Researcher: How does a small helical binder grip a surface where charged side chains lie among hydrophobic ones? The target is an Actinomycetes DNA-binding transcriptional regulator of the GntR family, possibly one domain of it.

Target sequence: MEALRRLDADGLVVIVPQVGCRVATYDACDISNFFAVFAAFEGGIAGVPAARRTEQDLQRLQEVHERIGSICVEPDEVRRGHGYRLLNREFHGVIHGMARSIIEEISLRMWDLSDFLISTAGPSRPLGSALERRHADHQSIYEALVSGDGAAARARMEEHVLDNVSLIRGDLSA

Starting minibinder: MTKEEFKFKVLRLAEFAAFVLKRRRGKMSEEELREEFNEILEVLKDVARKKAGFTDEELEEVERLANEIYEDIMR

Co-folded model of the target and the binder:
């Protein structure tokens, strides 16, 4: 029961006493509001490291980016989705390290909810063709960090995270 | 909903549970984390049996895949 209480605390399930639990659901307004705040949060973090990034940090980020590229062509949908979600956390984790963020745990909670919403509130297979576009977004963010352009890194990350709303609505899967 | 779609949802919930538990490393032992994951997996298997009619063989497959996911996340 400890694990279910943790999932409930994170907003992924709702515990109904003496009945059991159910998967949490959110309306479109709640989802849009979450991603607006999340996008501003991750964008702010991405803008910080531009003046502080090191060659080693950028090399680590590039290595994770290349691994994401490899998982994007994985034919098994379960492995592809799982691998993407794991590596995506690594990618953004490197950026938090570059920013010397003390709030990475909060970011991870938001990525957990983001992935949950994409998987449960959107179309059945939301990550299909969208992975190529998301990988291109990662490349664009990486390039801003390489150039030391904090304003560009912030803007590109905001747009990238906010595009998750389109994944959930199915606008980009068409 | 098909059994395959239900299986995907169960495996995704198991994955999300593992991510939540990973954030507790340093606050909980590896054994405690495994025990909590096992508890949630038993709940998910019970739901799959009751709501989707999963057989024991299908539940064994779900357990195997969920454990692979857990090991990969916790590695």
């Amino acid at each position: 029961m400890e694990a279910l209480r943790r999932l409930d605390a994170d907003g992924l399930v709702v515990i109904v006493p003496q009945v059991g639990c159910r998967v949490a659901t959110y309306d479109a307004c709640d989802i849009s509001n979450f991603f607006a705040v999340f996008a501003a949060f991750e964008g702010g973090i991405a803008g910080v490291p531009a003046a502080r990034r090191t060659e080693q940090d950028l090399q680590r980020l590039q290595e994770v980016h290349e691994r994401i590229g490899s998982i994007c062509v994985e034919p098994d949908e379960v492995r592809r989705g799982h691998g993407y979600r794991l590596l995506n956390r690594e990618f953004h984790g490197v950026i938090h390290g570059m920013a010397r963020s003390i709030i990475e745990e909060i970011s991870l909670r938001m990525w957990d909810l983001s992935d949950f919403l994409i998987s449960t509130a959107g179309p059945s297979r939301p990550l299909g063709s969208a992975l190529e576009r998301r990988h291109a977004d990662h490349q664009s963010i990486y390039e801003a960090l390489v150039s030391g352009d904090g304003a560009a890194a912030r803007a590109r990350m905001e747009e990238h995270v906010l595009d998750n709303v389109s994944l959930i609505r199915g606008d980009l899967s068409a | 909903m098909t059994k395959e779609e239900f299986k995907f949802k169960v495996l995704r919930l198991a994955e999300f549970a593992a991510f939540v538990l990973k954030r507790r490393r340093g606050k909980m032992s590896e054994e405690e984390l495994r025990e909590e994951f096992n508890e949630i997996l038993e709940v998910l298997k019970d739901v799959a049996r009751k709501k989707a009619g999963f057989t024991d063989e299908e539940l064994e497959e779900v357990e195997r895949l969920a454990n692979e996911i857990y090991e990969d996340i916790m590695r």

Modeller: It has to cover nonpolar surface while leaving the charges with partners or water. All structures and binding outcomes here are computed predictions, not measurements. Each mutation is made in the binder's parent sequence, meaning the best design so far, and only improvements carry forward.

Researcher: What is the expected affinity change for p.Phe16Trp, in helix 1?

Modeller: An increase, so this mutant becomes the parent sequence. Phenylalanine rests against target Asp115, Phe116 and Ser119. Tryptophan keeps Phe116, reaches target Leu7, Leu12 and Asp112, and hydrogen-bonds to the Asp112 backbone. The indole probably suits this spot by combining a broad nonpolar face with an NH donor.

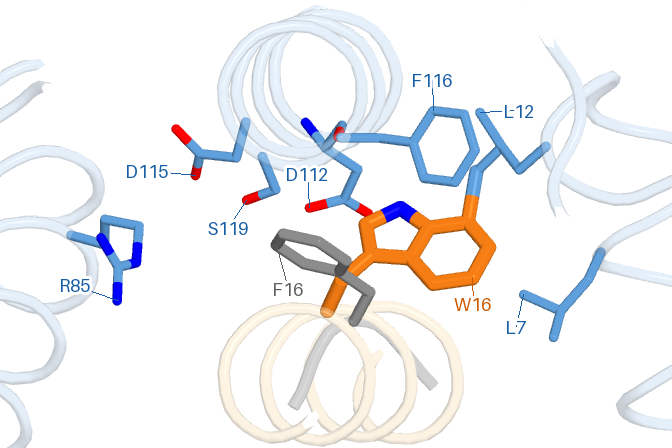
The p.Phe16Trp site, with the old side chain gray, the new one orange, and target residues including Leu7, Leu12, Asp112 and Phe116 blue. Throughout, dashed lines are the polar contacts of just the one model drawn; only those that persist from model to model count as bonds in the text.

Researcher: Does p.Glu15Asp, next door, help or hurt?

Modeller: It hurts predicted binding badly. Aspartate keeps the hydrogen bond to target His82 and the salt bridge to target Arg85, but no longer packs against that arginine. Shorter reach may matter in this parent sequence, though the contacts hardly explain so large a drop.

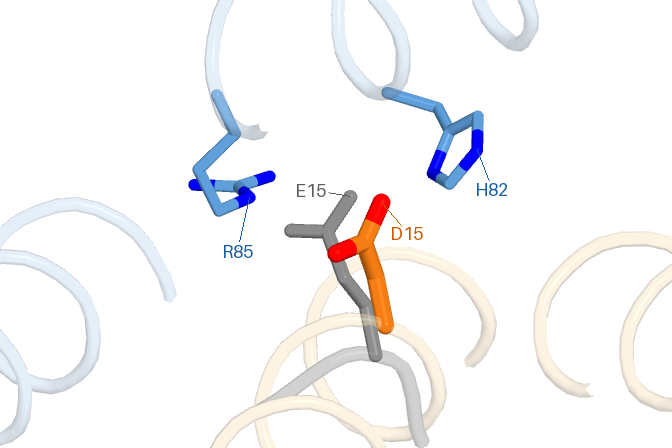
The p.Glu15Asp site with target His82 and Arg85.

Researcher: Is the binder worse than the parent sequence after p.Glu36Gln, in helix 2?

Modeller: Yes, it is predicted to bind worse. Glu36 hydrogen-bonds to the backbone of target Glu2 and Ala3. Glutamine touches both but bonds only to Ala3, and binder Lys9 loses its bond to the target Gly122 backbone. Whether those losses cause the decline is unclear.

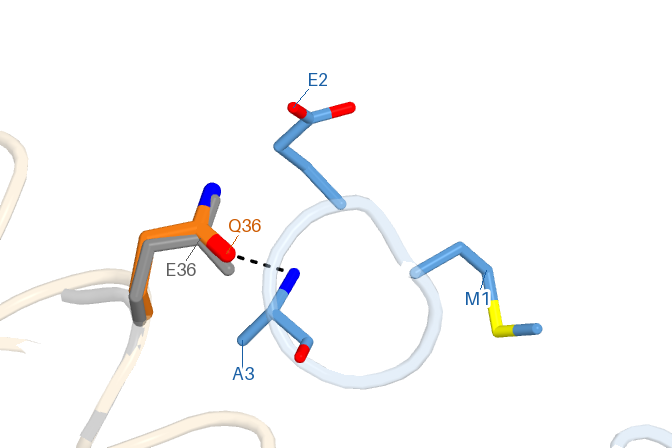
The p.Glu36Gln site with target Met1, Glu2 and Ala3.

Researcher: Up, down, or flat: binding after p.Ile69Phe, in helix 3?

Modeller: Up, by prediction, and Phe69 joins Trp16 in the parent sequence. Isoleucine touches only target His82, whereas phenylalanine also reaches target Val78. The larger ring plausibly covers more nonpolar surface on that helix.

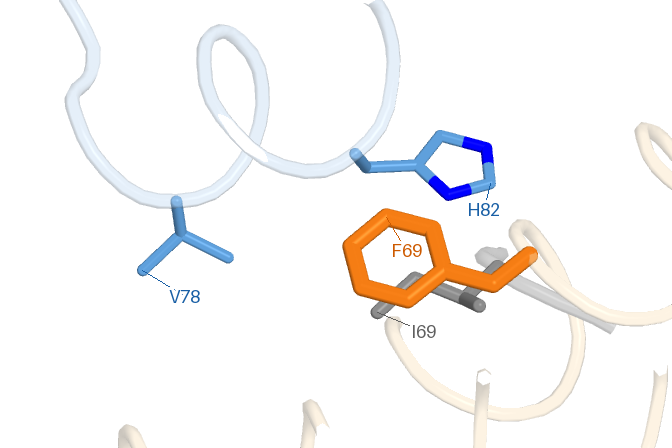
The p.Ile69Phe site with target Val78 and His82.

Researcher: Does p.Glu15Gln favour or disfavour binding?

Modeller: It strongly disfavours modelled binding. Glutamine hydrogen-bonds to target His82 and Arg85, but the salt bridge to Arg85 disappears. A neutral amide seems a poor substitute for the charge.

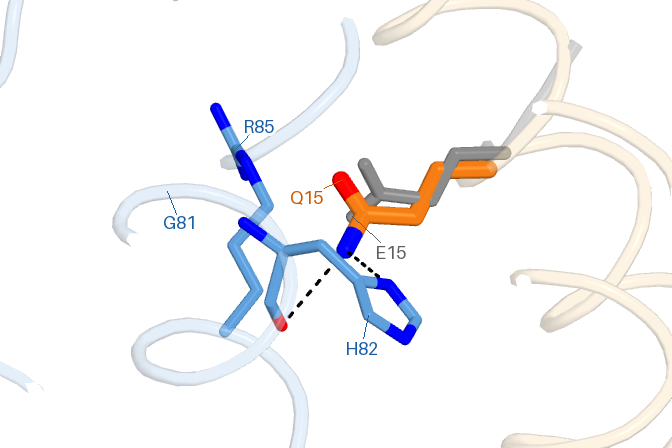
The p.Glu15Gln site with target Gly81, His82 and Arg85.

Researcher: What affinity change is expected from p.Arg24Met, in helix 1?

Modeller: A decrease. Methionine removes a positive charge near target Arg6, still packs there, and adds target Glu2. Elsewhere, however, binder Lys9 and Arg12 lose hydrogen bonds to the backbone of target Gly122 and Ser124. Those losses may outweigh any relief from repulsion.

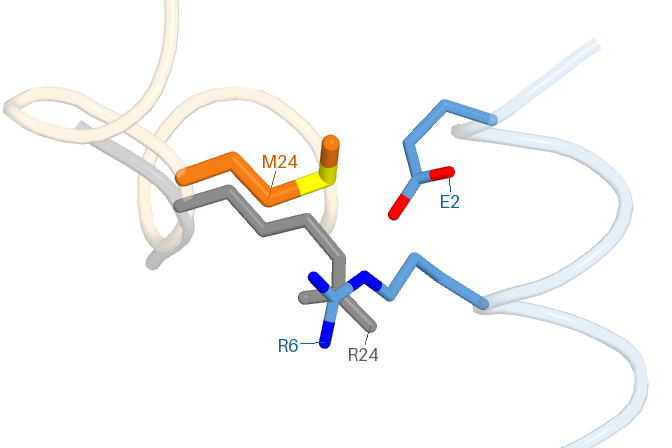
The p.Arg24Met site with target Glu2 and Arg6.

Researcher: Does p.Glu39Asp, in helix 2, help or hurt?

Modeller: Neither, in the prediction, so Glu39 stays. Its hydrogen bond to the target Met1 backbone is lost, and the shorter aspartate finds no lasting partner. That bond apparently contributes little.

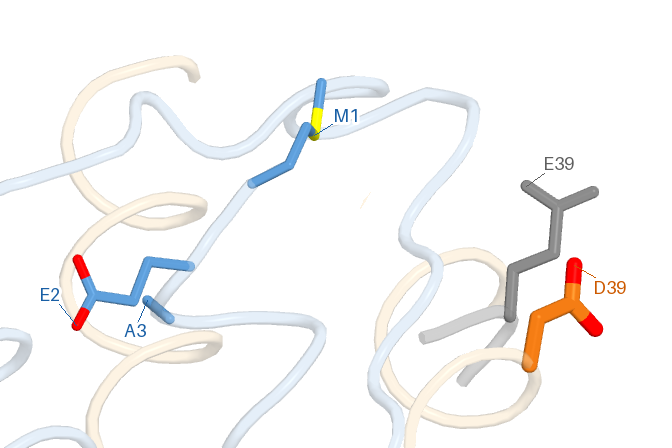
The p.Glu39Asp site with target Met1, Glu2 and Ala3.

Researcher: Does p.Glu36Arg make a worse binder than the parent sequence?

Modeller: No, it is expected to bind about the same, and is not kept. Arginine gives up the contacts with target Glu2 and Ala3, and the binder shifts position. Those contacts therefore seem dispensable, which leaves the glutamine result without a simple explanation.

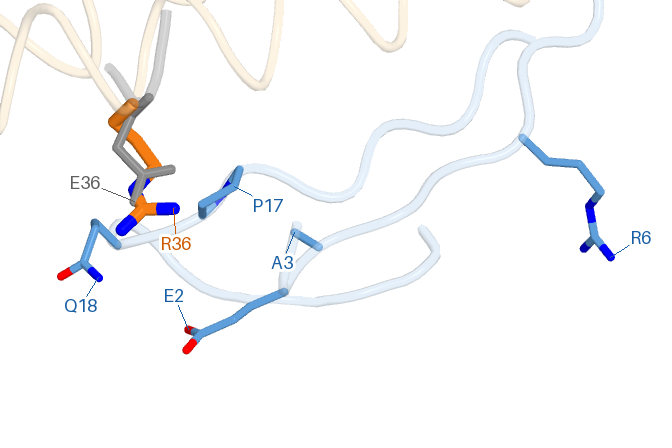
The p.Glu36Arg site with target Glu2, Ala3, Arg6, Pro17 and Gln18.

Researcher: Is binding up, down, or flat after p.Glu15Arg?

Modeller: Far down, as computed. Arginine still lies against target His82 and Arg85, but a salt bridge gives way to two neighbouring positive charges, and the binder moves. Repulsion is a likely contributor.

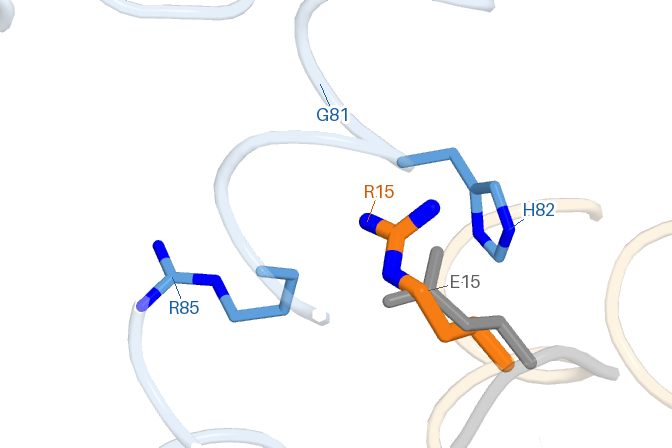
The p.Glu15Arg site with target Gly81, His82 and Arg85.

Researcher: Would p.Phe69Asp favour or disfavour binding?

Modeller: It heavily disfavours predicted binding. Aspartate retains target His82 but loses Val78, and the salt bridge from binder Glu68 to target Arg79 also goes. A small charged group presumably cannot replace the ring's nonpolar cover.

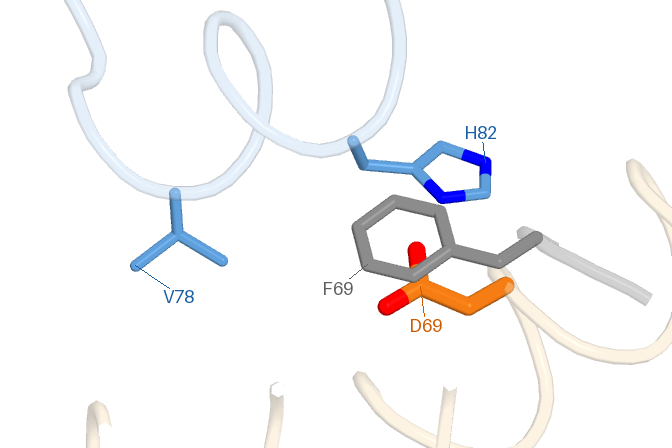
The p.Phe69Asp site with target Val78 and His82.

Researcher: How is affinity expected to change with p.Trp16Tyr?

Modeller: It is expected to fall sharply. Tyrosine hydrogen-bonds to target Ser119 and the backbone of Asp115 and Phe116, but surrenders target Leu7 and Asp112, including the backbone bond. The indole's particular fit appears to be worth more than the added polar contacts.

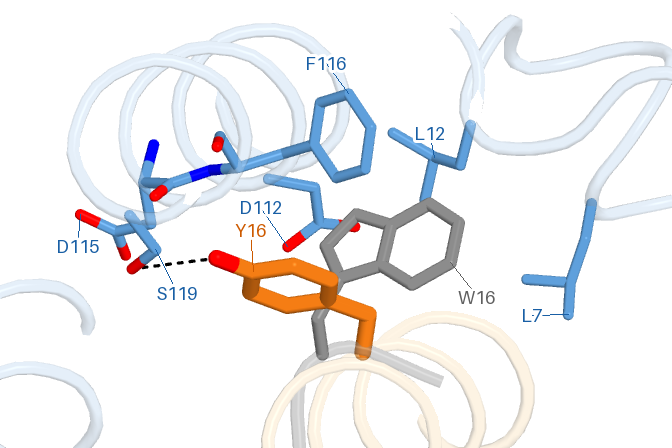
The p.Trp16Tyr site with target Leu7, Leu12, Asp112, Asp115, Phe116 and Ser119.

Researcher: Does p.Glu15Lys help or hurt?

Modeller: It hurts greatly in the prediction. Glutamate pairs with target Arg85, whereas this mutant cannot be placed reliably, so its contacts are unknown. Charge repulsion would be consistent with the arginine mutant at this position.

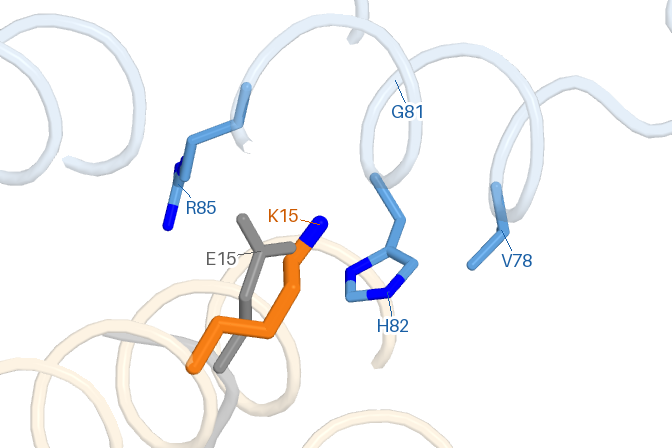
The p.Glu15Lys site with target Val78, Gly81, His82 and Arg85.

Researcher: Is the binder any worse after p.Val20Thr, in helix 1?

Modeller: No, modelled binding is about the same, and Val20 stays. Both side chains sit against target Asp112. Their similar branched shapes may explain why the hydroxyl is tolerated without benefit.

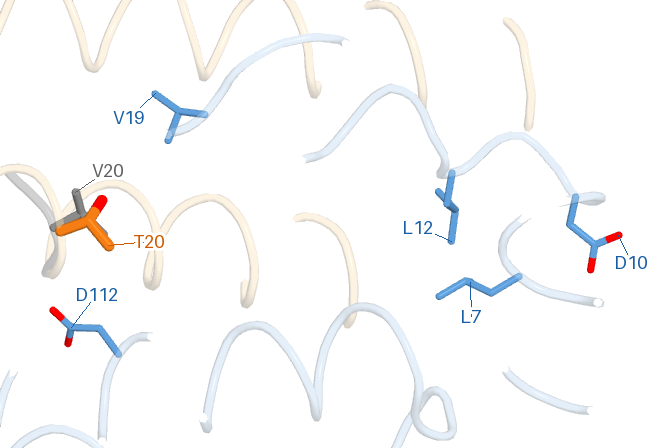
The p.Val20Thr site with target residues including Leu7, Asp10 and Asp112.

Researcher: Up, down, or flat with p.Phe19Leu, also in helix 1?

Modeller: Predicted binding goes down. Phenylalanine spans target Arg85, Leu86 and Arg89, while leucine reaches only Arg89. Binder Ile73 picks up Leu86, but that seemingly cannot replace a ring lying across all three.

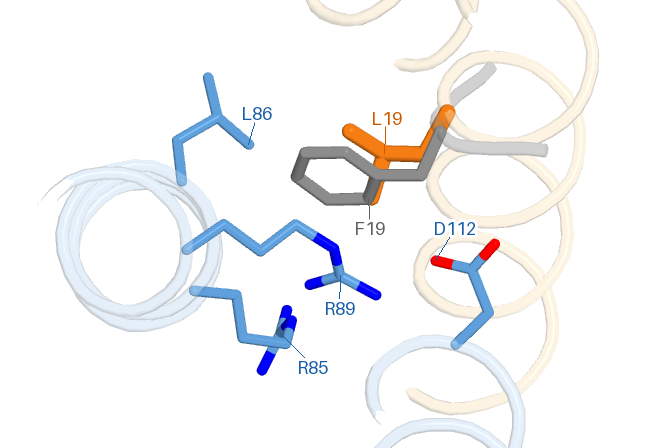
The p.Phe19Leu site with target Arg85, Leu86, Arg89 and Asp112.

Researcher: In the current parent sequence, does p.Glu15Asp favour or disfavour binding?

Modeller: It favours predicted binding, and Asp15 is carried forward. Aspartate keeps glutamate's packing against target His82 and Arg85, keeps the salt bridge, and adds a hydrogen bond to His82. Binder Phe8 also gains target Ser124 and Pro126.

The same mutation fares badly beside Ile69, and Phe69 is the only difference between the two parent sequences. Since binder positions 15 and 69 both touch His82, the ring may set up a geometry that suits the shorter acid.

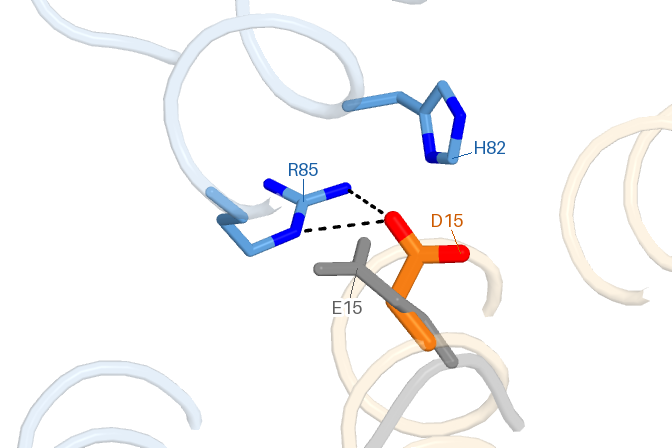
The p.Glu15Asp site with target His82 and Arg85.

Researcher: What is the expected affinity change for p.Arg12Lys, in helix 1?

Modeller: None to speak of, so Arg12 remains. Lysine preserves the packing against target Arg85 and Ser119, and the hydrogen bonds to the backbone of target Pro123 and Ser124. Either long, basic side chain seems able to serve this loop.

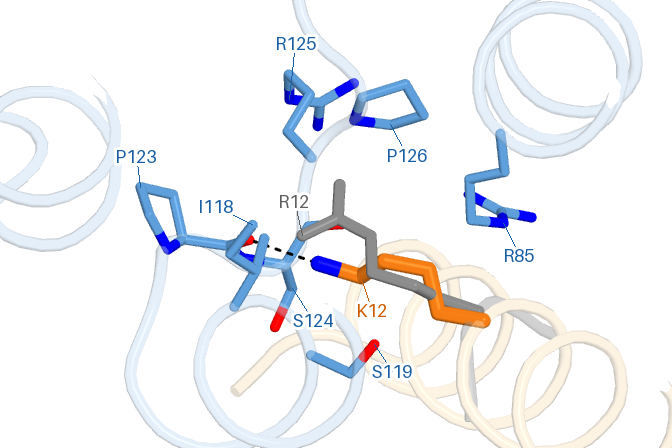
The p.Arg12Lys site with target residues including Arg85, Ser119, Pro123 and Ser124.

Researcher: Does p.Phe69His help or hurt?

Modeller: It hurts computed binding. Phenylalanine now touches target Val78, Arg79 and His82, but histidine keeps only His82, and binder Glu68 loses its salt bridge to Arg79. A smaller, more polar ring probably covers this patch less well.

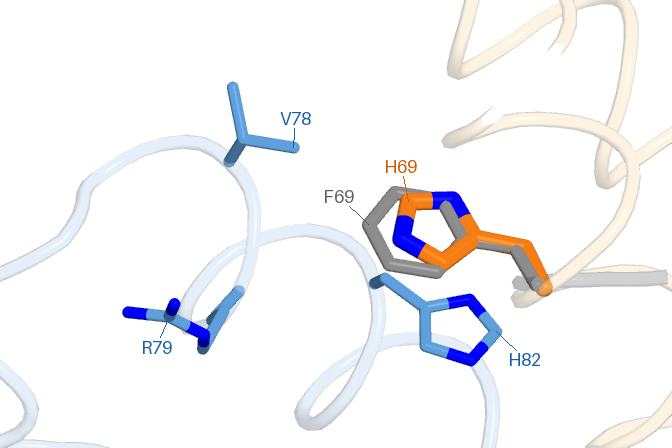
The p.Phe69His site with target Val78, Arg79 and His82.

Researcher: Which design is best overall?

Modeller: The p.Glu15Asp/p.Phe16Trp/p.Ile69Phe mutant, which is predicted to bind far better than the starting design and has a confidently modelled interface.

Its sequence: MTKEEFKFKVLRLADWAAFVLKRRRGKMSEEELREEFNEILEVLKDVARKKAGFTDEELEEVERLANEFYEDIMR

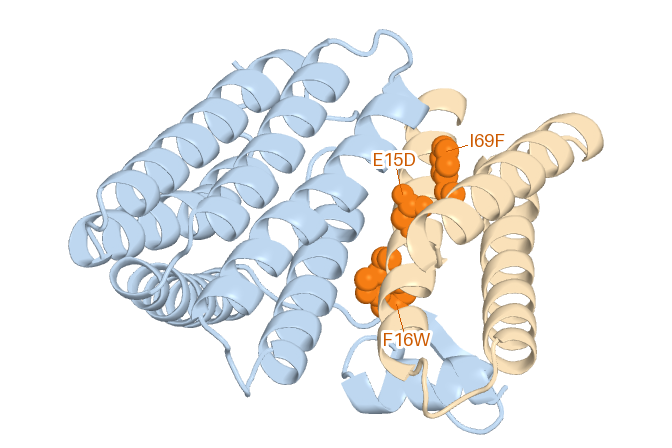
The whole final complex, with the target pale blue, the binder pale orange, and side chains that differ from the start as orange spheres.

Researcher: What does this target want from a binder?

Modeller: The predictions favour three aromatic side chains and an acid. Binder Trp16 spans target Leu7, Leu12 and Phe116 while bonding to the Asp112 backbone. Binder Phe19 covers target Arg85, Leu86 and Arg89, and binder Phe69 covers target Val78, Arg79 and His82. Position 15 needs a negative charge facing target Arg85, with aspartate preferred alongside Phe69 and glutamate alongside Ile69.

Binder positions 12, 20 and 39 tolerate the conservative changes tried, and position 36 accepts arginine but suffers with glutamine. The predictions argue against a neutral amide or positive charge at 15, smaller side chains at 16, 19 or 69, and methionine at 24, even though it removes an apparent charge clash.